# Fitting a helical minibinder to a Streptomyces DUF732 protein

This site on a Streptomyces DUF732 domain-containing protein mixes acidic side chains, hydrophobic patches and exposed loop backbone. A binder must cover the greasy parts while replacing the hydrogen bonds that polar groups lose when water is displaced.

Target: MTVRRPLAAILLLTATATACGSDKPDNSKPDNNPASIKNAAQEAVYADQAAKGDPGDLKGVTPSIVAEQGHHICKLLDQGQSVEDAAAQTRLGFSAKETGALIGAAPALCPQHGQAIDAWIAALGQ

Starting binder: DYERGFRELYRRMPEDQQRIALSRVQIRAARVLRESGGRASEEEILRVYYETMRDYYERIRNA

Modelled complex:
């Protein structure tokens, strides 16, 4: 019997297959092209930064899974939403602490929003 | 059946929310595995998937 796998890996594959509606989950096979390598590196930085902000909740999670939140945050900001509005949407699925960490790491994926994110974080401290 | 319930909730999720909802569920399940020292059963993890997706779906509907 060679099917002993970590429960998280098994469930991630099952959930990914459900999400895609196909037999080919896209969770572990980067292309060798430079754009895929750069994206994976950016996602690793994002996930590391987010975990430093909230290690109790985000540490040890596969970087591409955490980075889905960051890509969504960046998409909302690219569409013209304020950081406050992006944080409110993130709060629908995360605690205040997790939300702060997920927003605060977003410059790793969308550096063009770094100033707005930094301003929002500074305003929280007041 | 937790797996069937999860799949149904995923399908009902707005299309632009499906990936981030799945990411939320996976983050929660990873935390449960970590806190259990890897001892959480498959059934327990499937329950976490279902309940986390259900709670998220309801919050999106009420937003």
């Amino acid at each position: 019997m060679t099917v002993r796998r970590p429960l998280a890996a098994i469930l991630l594959l099952t959930a990914t297959a459900t999400a895609c509606g196909s037999d080919k989950p896209d969770n572990s096979k980067p292309d060798n092209n430079p754009a895929s390598i750069k994206n994976a590196a950016q996602e690793a930085v994002y996930a590391d930064q987010a975990a430093k902000g909230d290690p109790g909740d985000l540490k040890g999670v596969t970087p591409s899974i955490v980075a889905e939140q960051g890509h969504h945050i960046c998409k909302l900001l690219d569409q013209g939403q304020s950081v406050e509005d992006a944080a409110a949407q993130t709060r629908l699925g995360f605690s205040a602490k997790e939300t702060g960490a997920l927003i605060g790491a977003a410059p790793a994926l969308c550096p063009q929003h770094g100033q707005a994110i930094d301003a929002w974080i500074a305003a929280l401290g007041q | 059946d937790y797996e069937r319930g999860f799949r149904e909730l995923y399908r009902r999720m707005p299309e632009d929310q499906q990936r981030i909802a799945l990411s939320r569920v996976q983050i929660r399940a990873a935390r449960v595995l970590r806190e259990s020292g890897g001892r959480a059963s498959e059934e327990e993890i499937l329950r976490v998937y279902y309940e986390t997706m259900r709670d998220y779906y309801e919050r999106i509907r009420n937003a």

All structures and binding effects here are computed estimates, untested by experiment. Each design mutates the template, the best binder so far. Residues belong to the binder unless marked as the target's.

## 1. Positions 27 and 33

The mutations are I to W at position 27 and L to Y at position 33, both in helix 2. I27 rests against target L58 and F94; L33 has no lasting contact. Predicted binding is far weaker than the template's. No reliable pose emerges, perhaps because tryptophan overfills the space.

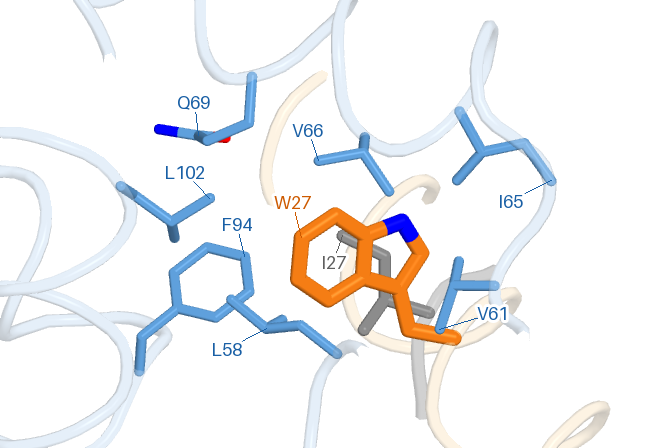
I to W at position 27 near target L58 and F94, with the old side chain gray, the new orange and target residues blue. Dashes in these pictures mark polar contacts in a single prediction; the text counts only contacts that most of the models share.

## 2. Positions 23 and 42

Here we have S to D at position 23 and E to T at position 42. S23 hydrogen-bonds to target Q69 and the I65 backbone, beside target E68; E42, in helix 3, grazes target L7. Binding probably deteriorates sharply. The pose is uncertain, but aspartate could repel target E68.

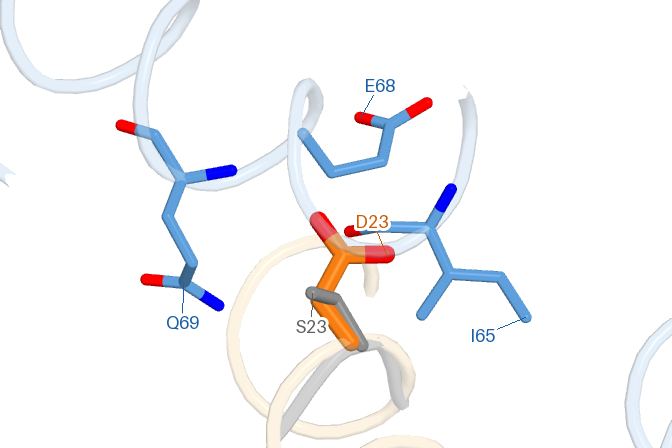
S to D at position 23, overlaid on the template's pose, with target I65, E68 and Q69.

## 3. Positions 19 and 41

This design makes R to N at position 19 and S to V at position 41. R19 forms a salt bridge with target E68; loop residue S41 lacks a steady partner. The modeled hold is weaker. In a shifted pose, N19 still touches target E68, but losing the charge pairing likely costs binding.

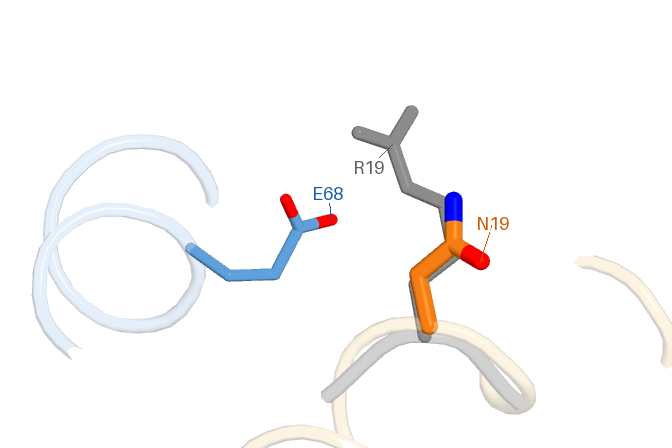
R to N at position 19, with target E68.

## 4. Positions 19 and 34

R to Y at position 19 accompanies R to D at position 34. R19 pairs with target E68, and R34 hydrogen-bonds to the backbone of target G56 and K59. Predicted affinity is severely compromised. No dependable pose results; plausibly, tyrosine cannot replace the charge, nor aspartate the hydrogen-bond donors.

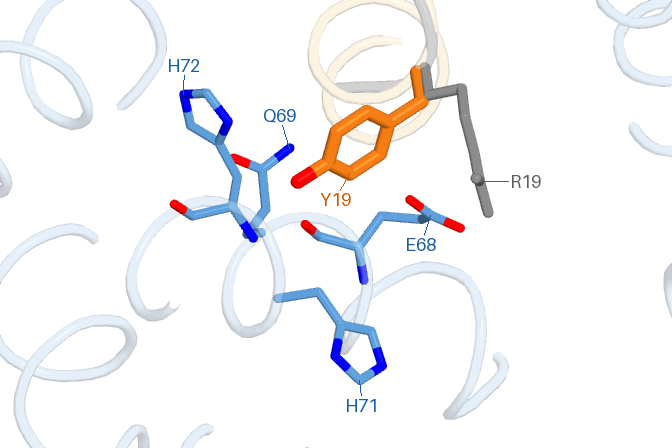
R to Y at position 19, overlaid on the template's pose, near target E68 and H72.

## 5. Positions 10, 27 and 30

The mutations are Y to F at position 10, I to A at position 27 and A to R at position 30. Y10, in helix 1, has no steady contact, I27 covers target L58 and F94, and A30 brushes target V61. The prediction is a much poorer binder. Its placement is unresolved; A27 may leave a cavity, or R30 may crowd the target.

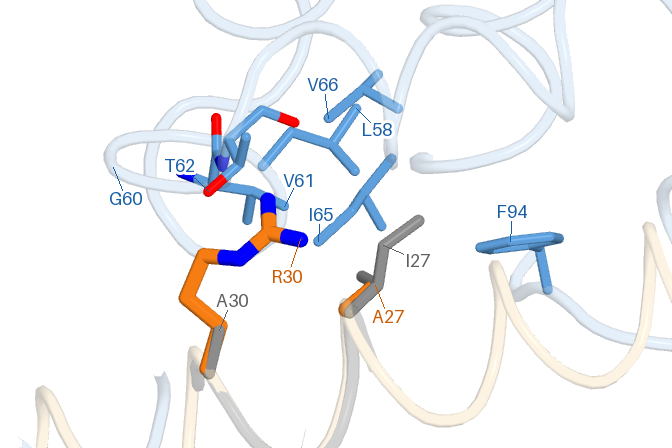
I to A at position 27 and A to R at position 30, overlaid on the template's pose, near target L58, V61 and F94.

## 6. Positions 26 and 32

Next come Q to E at position 26 and V to A at position 32. Q26 lies against target I65; V32 has no regular partner. Predicted binding is about the same, and the template stays. As the pose shifts, E26 touches target I65 and L11, and R28 pairs with target E98. Glutamate's similar shape may preserve the packing.

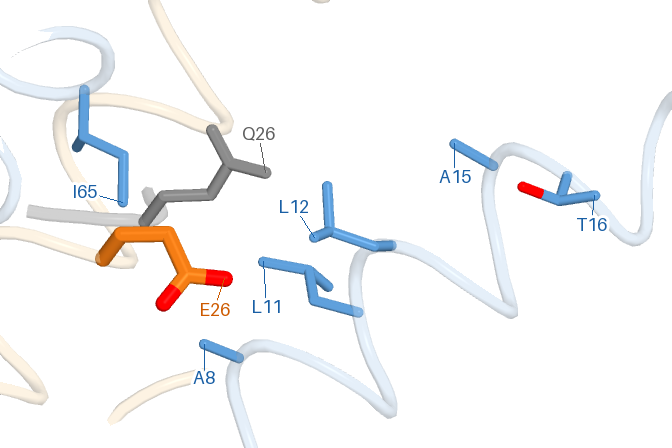
Q to E at position 26, near target L11 and I65.

## 7. Positions 17 and 41

Q to H at position 17 joins S to M at position 41. Q17 skims target H72 and Q89, while S41 makes no stable contact. Binding probably deteriorates. The binder repositions, with H17 hydrogen-bonding to target Q89 and L22 meeting target T14. These gains do not explain the decline.

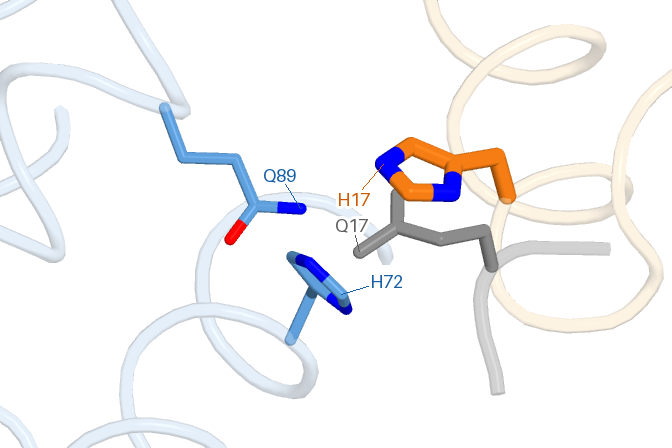
Q to H at position 17, with target H72 and Q89.

## 8. Positions 22, 34 and 45

This design combines L to V at position 22, R to Y at position 34 and I to L at position 45. Only R34 has steady contacts, with the backbone of target G56 and K59. The computed hold is much weaker. No convincing pose appears, and losing arginine's hydrogen bonds is again a suspect.

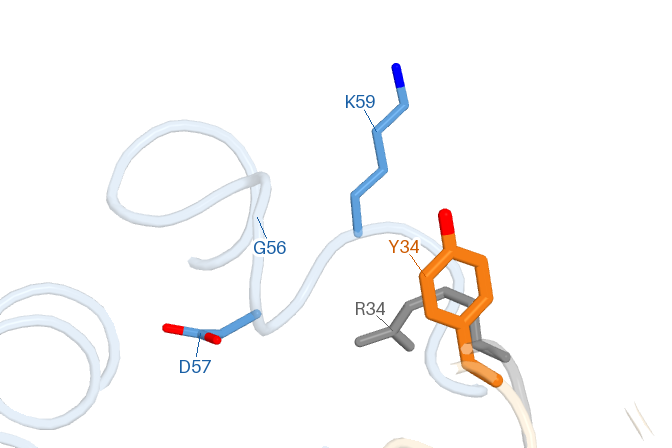
R to Y at position 34, with target G56, D57 and K59.

## 9. Positions 23, 31 and 40

The mutations are S to N at position 23, R to L at position 31 and A to E at position 40. S23 nestles among target I65, E68 and Q69, R31 pairs with target D57, and A40 lacks a partner. Predicted affinity falls steeply. The pose is doubtful; asparagine, like aspartate, may be too large here, and leucine cannot form a salt bridge.

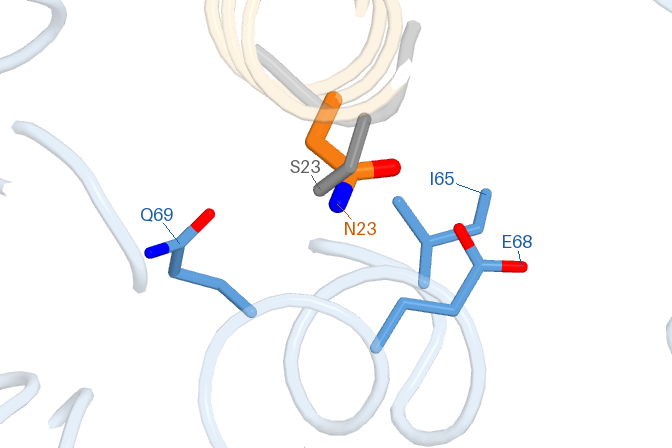
S to N at position 23, with target I65, E68 and Q69.

## 10. Positions 10, 24 and 33

Here we have Y to Q at position 10, R to A at position 24 and L to N at position 33. Only R24 engages steadily, touching target G93 and F94 and hydrogen-bonding to the former's backbone. This is predicted to be a better binder and becomes the template.

A24 still touches target F94. In the shifted pose, Q26 and R34 gain hydrogen bonds to the backbone of target L13 and D57, respectively, while Y49 leaves target L11 and A63 leaves target L92. Removing the long arginine may ease the fit, though no mutation is tested alone.

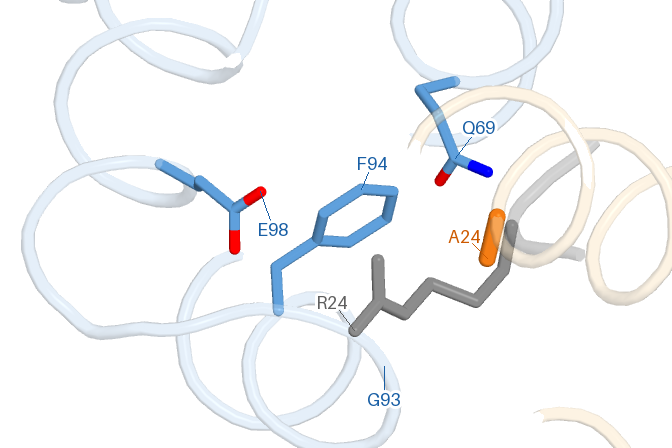
R to A at position 24, near target G93 and F94.

## 11. Positions 24 and 59

A to G at position 24 accompanies R to I at position 59. A24 touches target F94; R59, in helix 3, lies on target L92 and hydrogen-bonds to its backbone. Predicted binding is far weaker. No pose is trustworthy; glycine may loosen the helix, and isoleucine's side chain cannot hydrogen-bond.

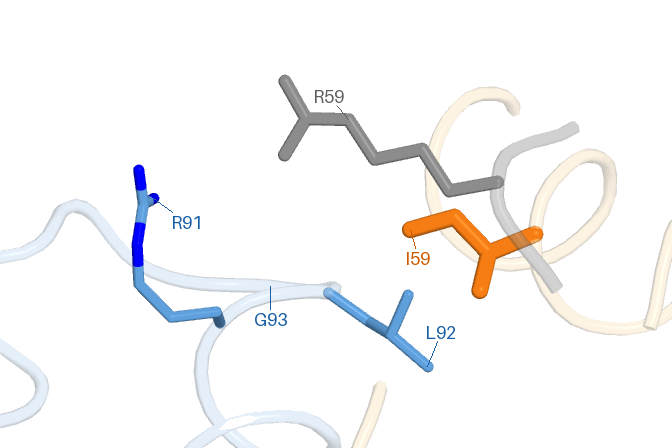
R to I at position 59, overlaid on the template's pose, with target R91, L92 and G93.

## 12. Positions 20, 26 and 42

The mutations are I to F at position 20, Q to P at position 26 and E to R at position 42. I20 contacts target E68, Q69 and H72, Q26 contacts target L13, T14 and I65, and E42 touches target I10. Binding probably deteriorates greatly. The complex is poorly defined; proline may disrupt helix 2, or phenylalanine may not fit.

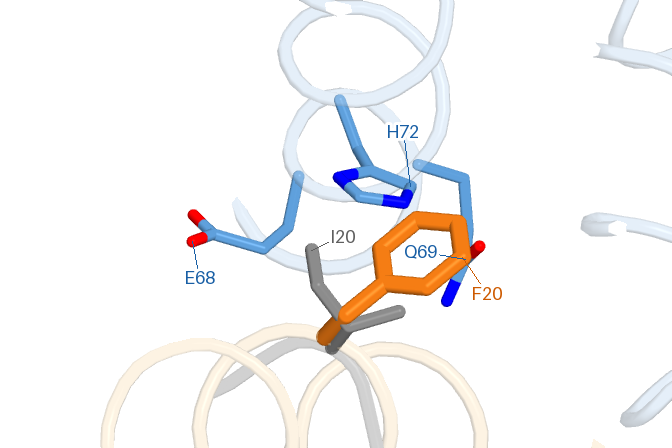
I to F at position 20, overlaid on the template's pose, with target E68, Q69 and H72.

## 13. Positions 22 and 42

This design pairs L to V at position 22, which touches target L13, with E to R at position 42, which touches target I10. The modeled hold is stronger, and both mutations enter the template.

The pose shifts, and neither new residue has a steady contact. Q26 loses its hydrogen bond to target L13, and L46 leaves target I10, so contacts do not explain the gain. Both mutations appeared earlier in poorer designs, showing why one cannot blame every member of a group.

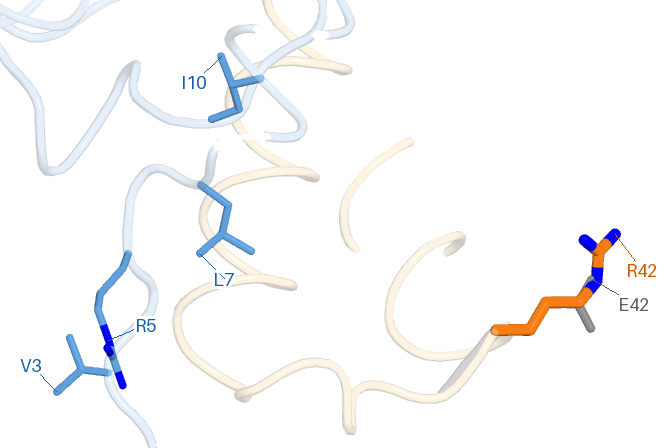
E to R at position 42, near target L7 and I10.

## 14. Positions 22 and 24

V to L at position 22 restores leucine, alongside A to I at position 24. V22 has no steady partner; A24 touches target F94. Predicted affinity improves, making this the template.

L22 makes no lasting contact, while I24 lies against target F94. With the pose adjusted, I27 gains target D57 and L58, and R28 gains a salt bridge to target D57. Isoleucine plausibly covers the aromatic ring better than alanine, although its effect is not isolated.

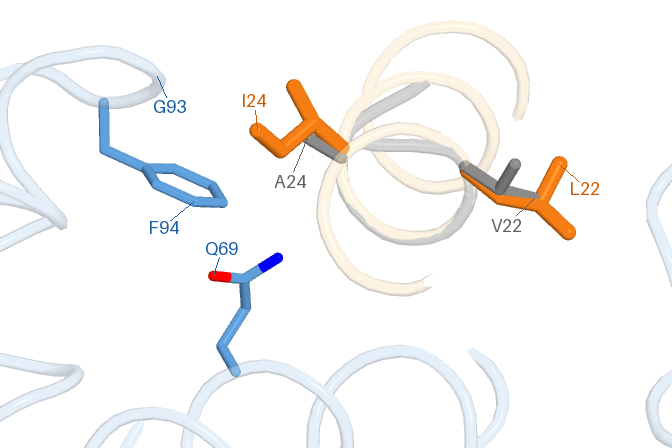
A to I at position 24 and V to L at position 22, with the old binder overlaid on the new pose, showing target Q69, G93 and F94.

## 15. Positions 28 and 59

Next are R to H at position 28 and R to L at position 59. R28 bridges target D57 and E98 and contacts target G93 and F94. R59 hydrogen-bonds to the backbone of target R91 and L92, despite the nearby positive charge. The prediction is a poorer binder.

H28 disengages, and L59 merely rests on target L92. The pose shifts: I24 gains target G93, but I27 loses target D57 and L58, and A63 loses target L92. The arginines' polar bonds likely help seat both helices.

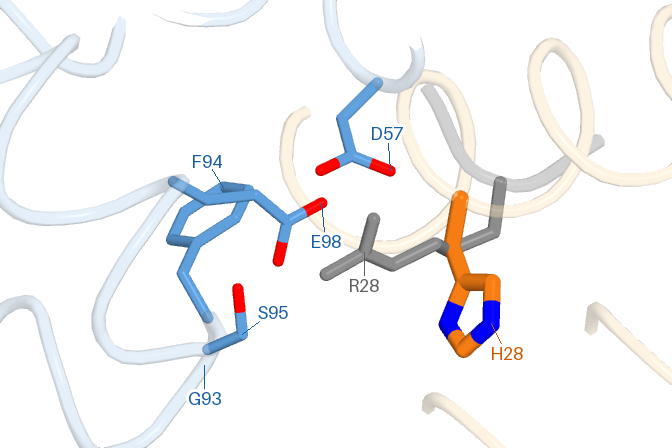
R to H at position 28, near target D57, F94 and E98.

## 16. Positions 42 and 46

The mutations are R to E at position 42 and L to K at position 46, neither in steady contact. Predicted binding is about the same, so the template stays. The pose shifts, with E42 grazing target L7 and K46 finding no partner. These positions seem peripheral.

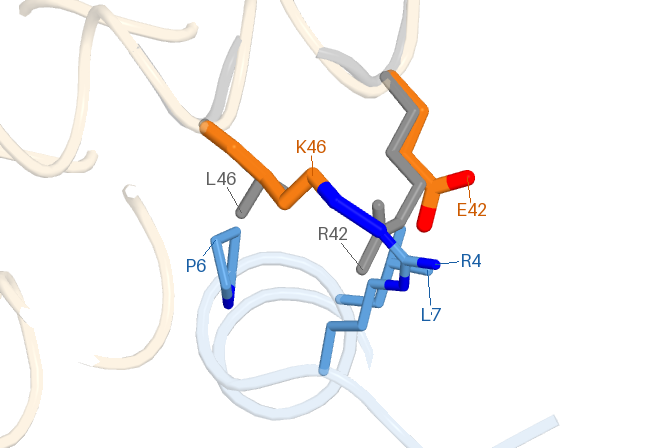
R to E at position 42 and L to K at position 46, with the old binder overlaid on the new pose, near target R4, P6 and L7.

## What this target wants

Design 14 is the best overall, with a confidently modeled interface and far better predicted binding than the start. It carries Q10, I24, N33 and R42.

Final binder: DYERGFRELQRRMPEDQQRIALSIVQIRAARVNRESGGRASREEILRVYYETMRDYYERIRNA

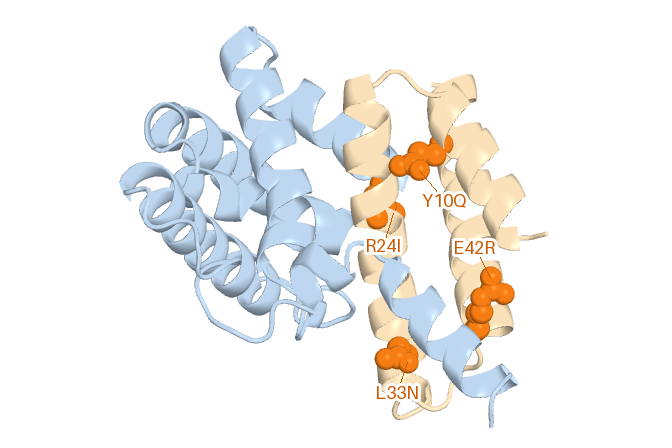
The final complex, with the target pale blue, the binder pale orange and side chains differing from the start as orange spheres.

The predictions favor a helix 2 with aliphatic side chains at the center: I20 on target H72, I24 on target F94, and I27 on target L58 and F94. Small, polar S23 fits against target I65, E68 and Q69. Arginines surround this core, with R19 pairing with target E68, R28 with target D57 and E98, R31 with target D57, and R34 reaching the backbone of target K59. From helix 3 and the tail, Y56, R59, I60 and A63 cover target L92, with R59 also bonding to its backbone.

Because mutations came in groups, individual lessons remain inferences. The predictions discourage removing those arginines, enlarging S23, putting aromatics at 20 or 27, shrinking I27, and placing glycine or proline within helix 2.